The target is a transcriptional regulator of the TetR/AcrR family from Clostridiaceae, a family whose members typically control gene expression by binding DNA.

Target sequence: MAEDVRIFKTKQNIQAAFIKLLGKKDFDSITIKNICEASLTSRSTFYSHYTDKYDLLEKVVQYYVDIVKKKAKLRFLQTESGGVEKIIGDVSQIFSHRKEEIKTLLKVHVPRGDLREEIEKILFSQCRLYLQQHKKSTDVSLDLLANLYVANVFVLMTWILENGMDKKAINLLNRLQYYFFTQMSL

The site is almost entirely helical. It brings together the N-terminal stretch around F8, a segment running from Y63 to Q78, and the region from Q93 to R98, and it mixes hydrophobic side chains with charged ones, many of them lysines. The binder is a helical miniprotein of 92 residues.

Starting binder sequence: SDEDEERARMVRVLRELLREFREARDDGDNEEVLDLLIFYILFFVDYYPQFEEVLSRLFDIFELAENGDFDEAERALERLVEEEEEEARRRR

Predicted structure:
């Protein structure tokens, strides 16, 4: 096993224990001792990866934000409009396999540790940039279009978290996004 | 160069993924295959974000596996490993 993979596995074990604690206690009540006991790690090991529980929370949130950012970037770099409408499905697909973790993180509203807020920022920024570069001749504000895109992603995500994977809902919302991105082009 | 060394390390990680993928398939545990792919996707996001094409391929492999196409997912992973091994050799 590569050293980086072993290190990452240790970090994932700490993160999983931390998220379980977040399901049971308020973030403010969680201590480094609680995290170390729950993850079966030493304080020395914890501090080799994280400076404190806020650093841990931020990094956990950032993993999911980075997935969303990468998927959005990959989809917006594609020349075919078909790639654009699949972003909703891709994000929902990954998140459905970490459902309980995502649900727990969505309840936390610590600055820089607010999963919803951080995902909204990234999706808005990426969509806004794409629209500015490719859809100059629209009658509608690019900010409004980007906000609608972000809203649709969260509607689908919330639906999937509550109801499980739903290919019909994904297809519907992907088609709505396809309309937004193709009908605004001249 | 530093890029060549980093690619060589990344290729070793892909070989580890393929080995673990095959082991999970031999165990007949489809959920283990999906969990493994998610783990390595998260790992690549953290440690190898600059290898954007590789990450894109890992997402595609995950989609195949989630749809139940595990044989196709394995073949796609094998091809990815072979391609990156060849690229690493070419750069040495």
């Amino acid at each position: 096993m590569a050293e980086d993979v072993r290190i990452f596995k240790t970090k994932q074990n700490i993160q999983a224990a931390f998220i379980k604690l977040l399901g049971k206690k308020d973030f403010d009540s969680i201590t480094i001792k609680n995290i170390c006991e729950a993850s079966l790690t030493s304080r020395s090991t914890f501090y080799s990866h994280y400076t404190d529980k806020y650093d841990l929370l931020e990094k956990v949130v950032q993993y999911y934000v980075d997935i969303v950012k990468k998927k959005a970037k990959l989809r917006f770099l594609q020349t075919e409009s078909g790639g654009v409408e699949k972003i909703i499905g891709d994000v929902s697909q990954i998140f459905s396999h970490r459902k309980e973790e995502i649900k727990t993180l969505l309840k936390v509203h610590v600055p820089r540790g607010d999963l919803r807020e951080e995902i909204e920022k990234i999706l808005f920024s990426q969509c806004r940039l794409y629209l500015q570069q490719h859809k100059k001749s629209t009658d509608v504000s690019l900010d409004l279009l980007a906000n609608l895109y972000v809203a649709n992603v969260f509607v689908l995500m919330t639906w999937i978290l509550e109801n499980g994977m739903d290919k019909k809902a994904i297809n519907l919302l992907n088609r709505l996004q396809y309309y937004f991105f193709t009908q605004m082009s001249l | 160069s530093d890029e060549d060394e980093e690619r060589a390390r990344m290729v070793r990680v892909l070989r580890e993924l393929l080995r673990e993928f095959r082991e999970a398939r031999d165990d007949g545990d489809n959920e283990e295959v999906l969990d493994l792919l998610i783990f390595y996707i998260l790992f690549f996001v953290d440690y190898y974000p600059q290898f954007e094409e590789v990450l894109s391929r890992l997402f595609d492999i995950f989609e195949l596996a989630e749809n139940g196409d595990f044989d196709e997912a394995e073949r796609a992973l094998e091809r990815l490993v072979e391609e990156e091994e060849e690229e690493a050799r070419r750069r040495r």

All structures and binding outcomes described here come from computation, and none has been measured. Each mutant carries a single replacement and is compared with the reference, the best design up to that point.

## Mutant 1: D46V

In the binder's second helix, D46 rests against the target's F8 and Y63, forms a salt bridge with K11 and hydrogen bonds to Y63. Placing D46V in the reference shifts predicted binding unfavorably, and it is not kept. Valine retains only the packing on Y63. The lost polar bonds and the lost contact with F8 may both contribute, and a salt bridge that appears between binder E20 and target K9 does not compensate.

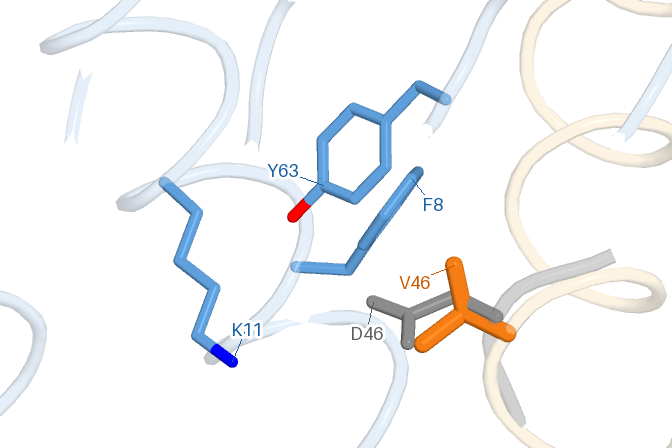
D46V beside target F8, K11 and Y63, with the old side chain in gray, the new one in orange and target residues in blue. Throughout, dashed lines are the polar contacts of just the one model drawn; some don't hold up in repeat predictions, and the text doesn't count them.

## Mutant 2: L42Q

Binder L42, one turn earlier, lies against the target's F8 and I67. With L42Q, predicted binding is likely worse than that of the reference, which stands. Glutamine reaches both residues and Y63 as well, but binder D46 loses its hold on K11 and Y63. A polar amide is probably costly to bury among these largely hydrophobic side chains.

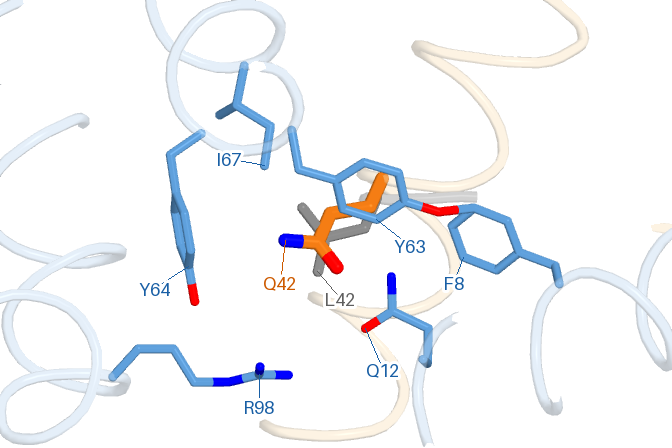
L42Q with target F8, Y63, I67 and nearby residues.

## Mutant 3: F59R

F59, in the binder's third helix, sits among the target's I67, K71, L74 and I94. It is changed to arginine, and the predicted outcome is a steep decline, so the replacement is dropped. The mutant cannot be placed on the target with confidence, leaving no new contacts to interpret. A positive charge presumably fits poorly in a hydrophobic patch bordered by lysines.

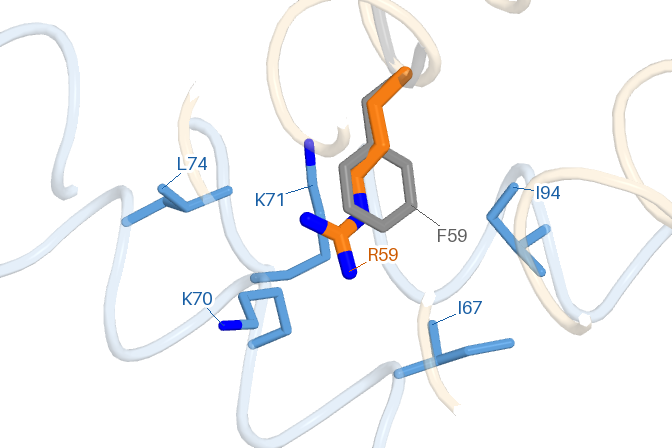
F59R laid onto the reference pose, with target I67, K70, K71, L74 and I94.

## Mutant 4: E16V

E16, in the binder's first helix, touches M1 at the very start of the target. The E16V mutant is expected to bind more weakly than the reference and is set aside. Valine makes no consistent contact with the target. It may be too short to reach M1, although so peripheral a contact explains the decline only weakly.

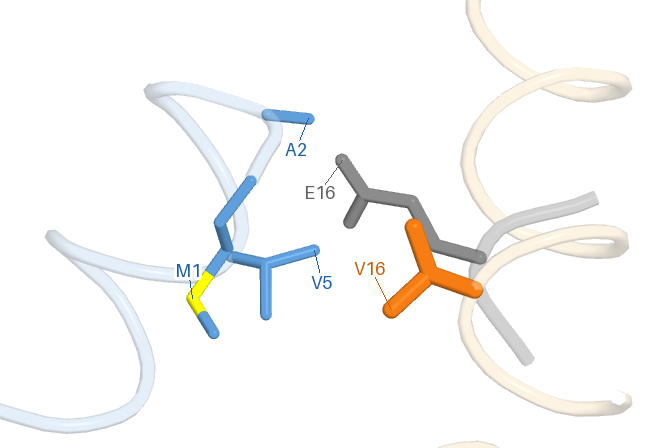
E16V near target M1, A2 and V5.

## Mutant 5: I38F

I38, in the binder's second helix, contacts only H97 of the target. In this binder, I38F boosts predicted binding, and the mutant becomes the reference. The phenylalanine keeps H97 and extends to Y64, I67, I94 and R98. Its larger ring appears to fill space between two target segments that isoleucine leaves open. The gain comes even though binder P49 loses its backbone hydrogen bond to K70 and binder E66 lets go of H97.

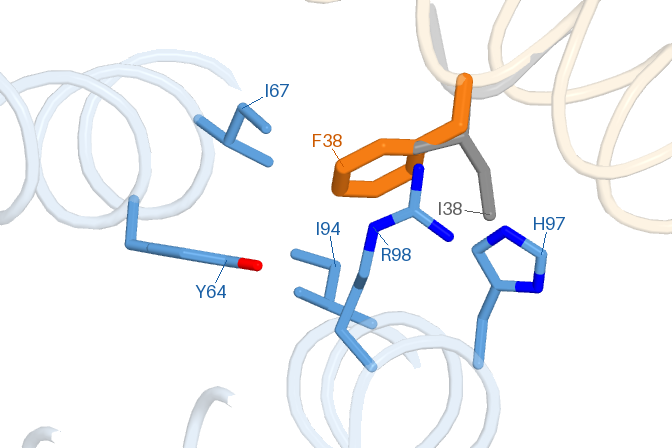
I38F among target Y64, I67, I94, H97 and R98.

## Mutant 6: F62W

In the new reference, F62 of the binder's third helix also touches only the target's H97. Introducing F62W shifts modelled binding favorably, so it is carried forward with I38F. Tryptophan covers Q93 and I94 as well as H97, and its broader ring plausibly buries more of this surface. Elsewhere, the hydrogen bond from binder P49 to K70 returns, while binder D46 loses its salt bridge with K11.

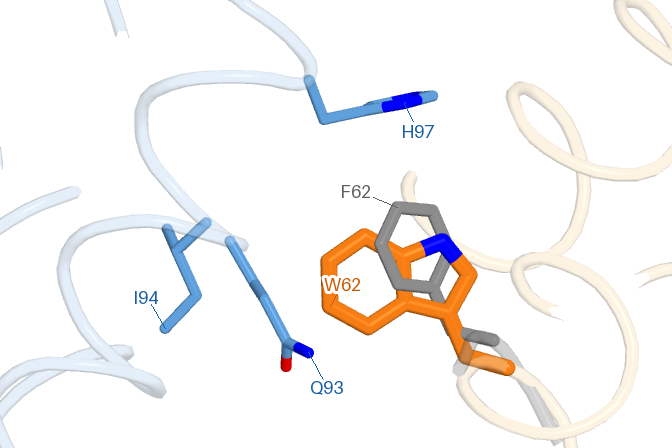
F62W with target Q93, I94 and H97.

## Mutant 7: L55Y

Binder L55, also in the third helix, leans on the target's K70. For L55Y, computed binding is likely poorer than that of the reference, and leucine stays. Tyrosine still lies against K70, but that lysine loses both its hydrogen bond to the backbone of binder P49 and its salt bridge with binder E52. The bulkier ring seems to disturb these bonds without finding a new partner.

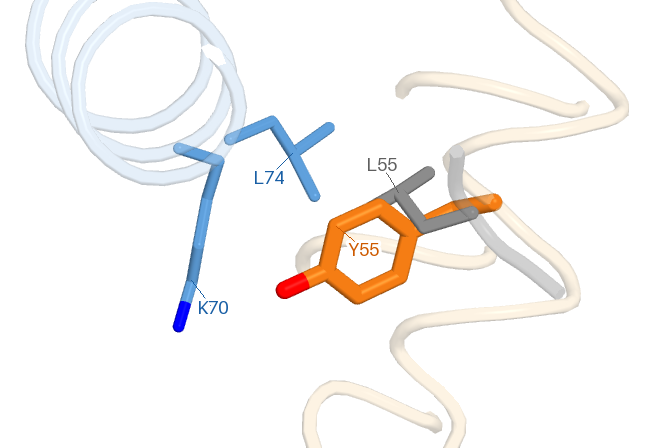
L55Y next to target K70 and L74.

## Mutant 8: L42A

Binder L42, still in contact with the target's F8 and I67, is now shortened to alanine. The predicted result is an improvement, and L42A joins I38F and F62W in the reference. Despite its size, alanine touches F8, Y63 and I67, and binder F38 now reaches Y63 too, although binder D46 loses its hydrogen bond to that tyrosine.

A small nonpolar side chain may let the helix settle closer without burying a polar group, as glutamine would. L42Q was tried before F38 and W62 were present, however, so the benefit of alanine could depend on those larger residues.

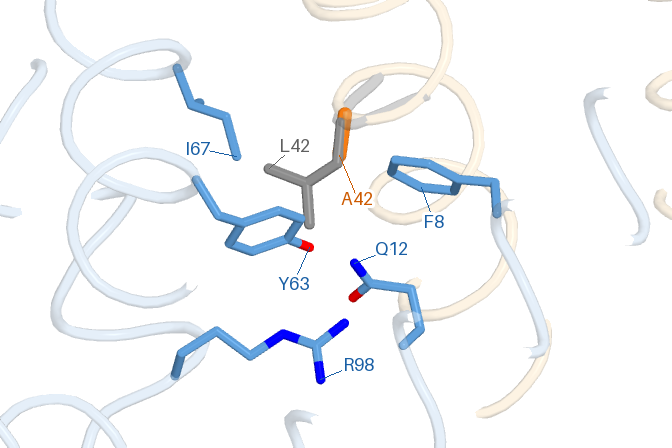
L42A with target F8, Y63, I67 and nearby residues.

## Mutant 9: Y47N

Y47, at the end of the binder's second helix, lies against the target's D4 and F8. The Y47N mutant is predicted to bind about as strongly as the reference, which is retained. Asparagine only grazes F8, suggesting that the packing of the tyrosine ring contributes little.

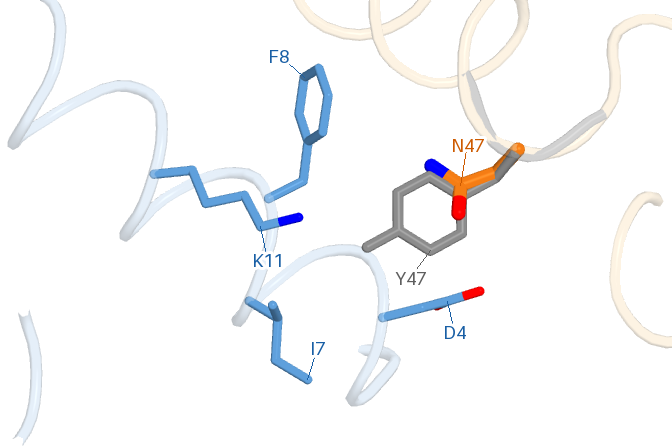
Y47N near target D4, I7, F8 and K11.

## Mutant 10: D46E

By this stage, binder D46 touches only the target's F8. D46E does not appreciably alter predicted binding and is not adopted. The longer glutamate keeps F8 and restores the salt bridge with K11, apparently for little net gain. Since valine gives up F8 and glutamate does not, that contact, or simply an acidic side chain here, may matter more than the bridge itself.

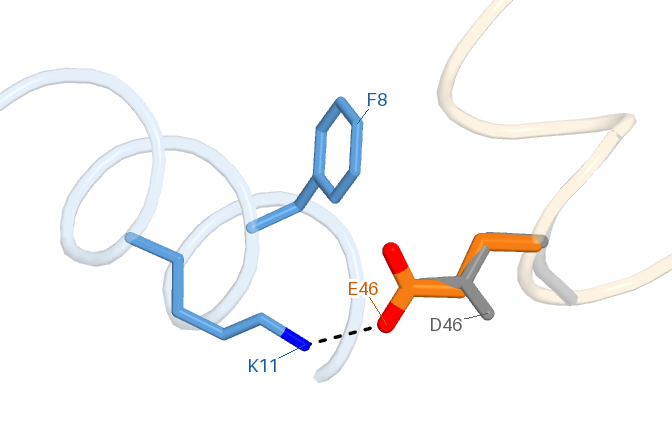
D46E beside target F8 and K11.

## Mutant 11: E53D

E53, in the binder's third helix, has no lasting contact with the target. E53D leaves computed binding about where it was, and the reference is unchanged. Aspartate likewise stays clear of the target and preserves the charge, which probably accounts for the tolerance. Binder E66 loses its hydrogen bond to Q93 at no evident cost.

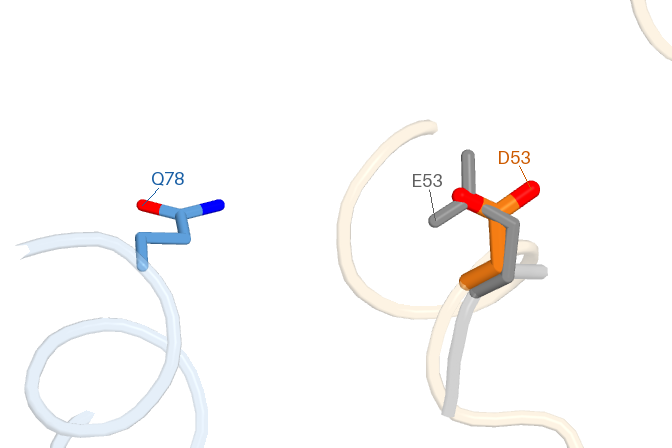
E53D with target Q78.

## Mutant 12: F59M

In the current reference, binder F59 rests on the target's I67, K71 and L74. With F59M, predicted binding is likely weaker, so phenylalanine remains. Methionine holds only K71, and the binder's hydrogen bonds from S56 to Q78 and from E66 to Q93 disappear. Taken with the larger decline for arginine, this suggests that nonpolar character helps but that the patch also needs the breadth of a ring.

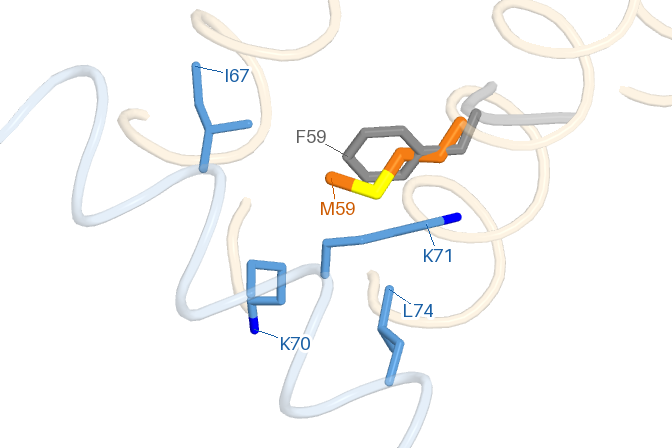
F59M with target I67, K70, K71 and L74.

## Mutant 13: F38S

Binder F38 now spans the target's Y63, I67, I94, H97 and R98. It is replaced by serine, and the modelled outcome is a large decline that rules the mutant out. Serine hydrogen bonds to R98 but gives up the ring's packing, and binder A42 and V45 also lose contact with I67. With phenylalanine ahead of both isoleucine and serine, this position seems to depend on hydrophobic bulk, for which a hydrogen bond is a poor substitute.

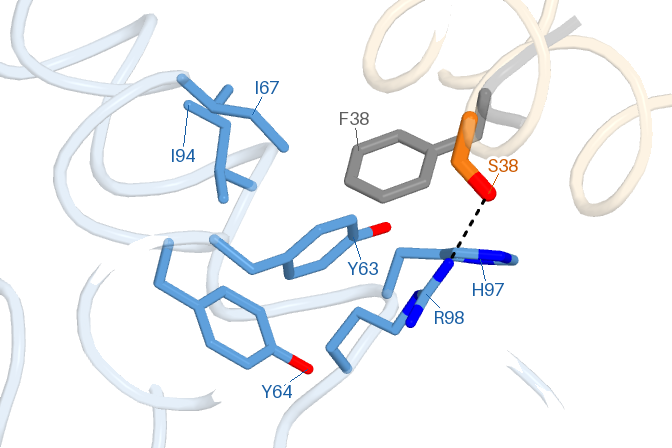
F38S among target Y63, Y64, I67, I94, H97 and R98.

## Mutant 14: E52I

E52, early in the binder's third helix, forms salt bridges with the target's K70 and K73 and touches L74. The E52I mutant is expected to bind about as well as the reference and is not taken further. Isoleucine merely brushes K70, L74 and L77, while binder S56 trades its hydrogen bond to Q78 for packing on L74. The salt bridges may be worth little because water competes for them, or the new nonpolar contacts may offset their loss.

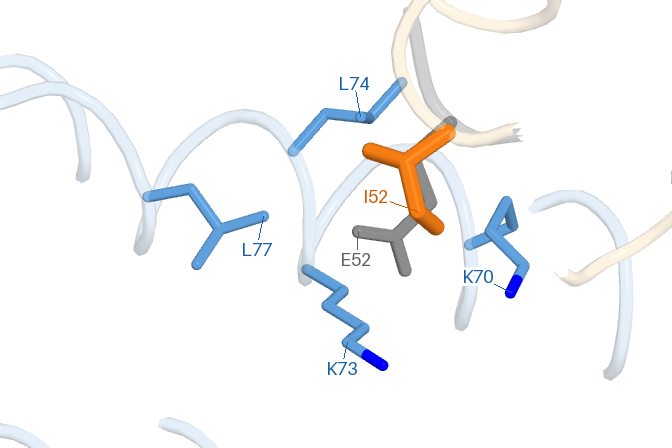
E52I near target K70, K73, L74 and L77.

## Mutant 15: F43M

F43, in the binder's second helix, covers the target's D4, V5 and F8. F43M makes little difference to predicted binding, and the reference stands. Methionine keeps V5 and F8, while binder Y48 gains a hydrogen bond to D4 and binder D46 regains its salt bridge with K11. A flexible nonpolar side chain appears sufficient here, unlike at binder position 59.

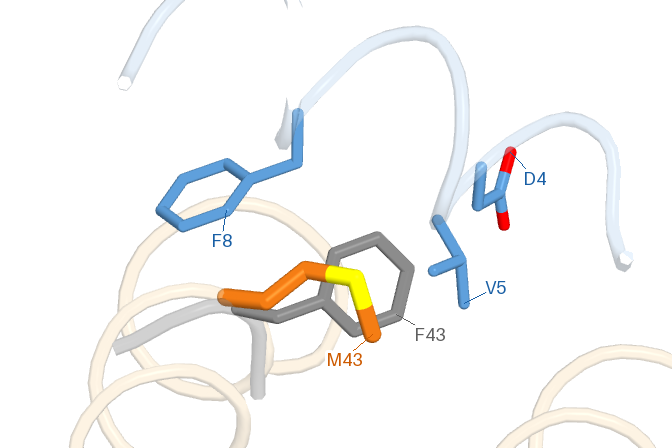
F43M with target D4, V5 and F8.

## Mutant 16: E63K

Binder E63, in the third helix, makes only marginal contact with the target's Q93. Reversing its charge with E63K leaves modelled binding essentially unchanged, so glutamate is kept. Lysine is just as loosely associated with Q93, and the position is probably too peripheral for its charge to matter.

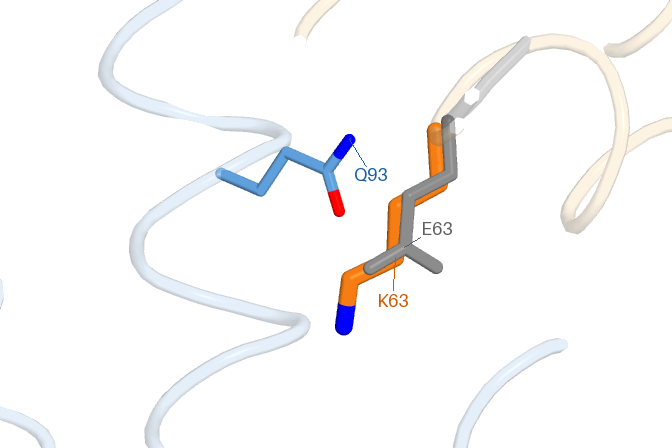
E63K near target Q93.

## Mutant 17: Y47D

Binder Y47, which lies on the target's D4 and F8, is changed to aspartate. Predicted binding is likely worse than that of the reference, and the replacement is discarded. The new carboxylate sits close to that of D4, and binder Y40 loses contact with V5. Because the similarly sized but neutral asparagine is tolerated, charge repulsion is a more plausible cause than removal of the ring.

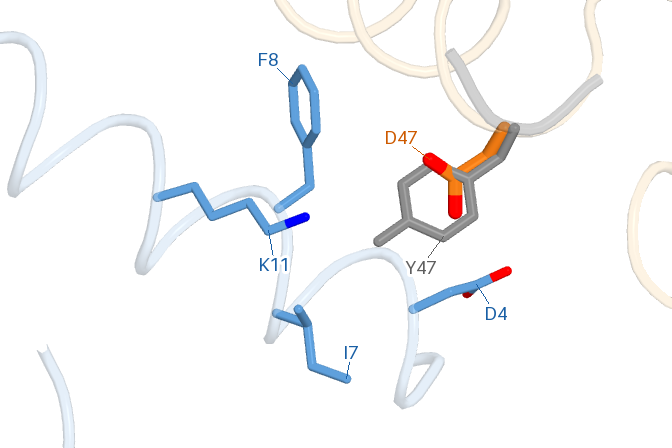
Y47D near target D4, I7, F8 and K11.

## What the target asks of a binder

The best design overall is mutant 8, which combines I38F, F62W and L42A. It is predicted to bind far better than the starting design, and its interface is modelled with confidence.

Final binder sequence: SDEDEERARMVRVLRELLREFREARDDGDNEEVLDLLFFYIAFFVDYYPQFEEVLSRLFDIWELAENGDFDEAERALERLVEEEEEEARRRR

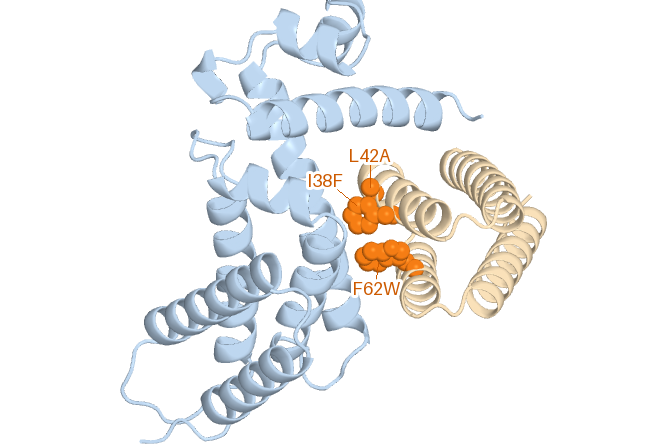
The final complex, with the target in pale blue, the binder in pale orange and the side chains that differ from the start as orange spheres.

The predictions favor an interface built on aromatic packing. Binder position 38 calls for a large hydrophobic ring between the target's Y63, I67, I94, H97 and R98, and position 59 for one against I67, K71 and L74. Tryptophan at position 62 suits the surface of Q93, I94 and H97. With these rings in place, position 42 does better with a small nonpolar residue facing F8, Y63 and I67.

Around this core, the predictions favor an acidic residue at binder position 46, leucine over tyrosine at 55, and glutamate over valine at 16. Position 43 accepts phenylalanine or methionine, and positions 52, 53 and 63 tolerate the replacements tried, with individual salt bridges offering little clear benefit. The changes to avoid are a small polar residue at 38, a positive charge or a slimmer side chain at 59, a buried amide at 42, and a negative charge at 47 beside the target's D4.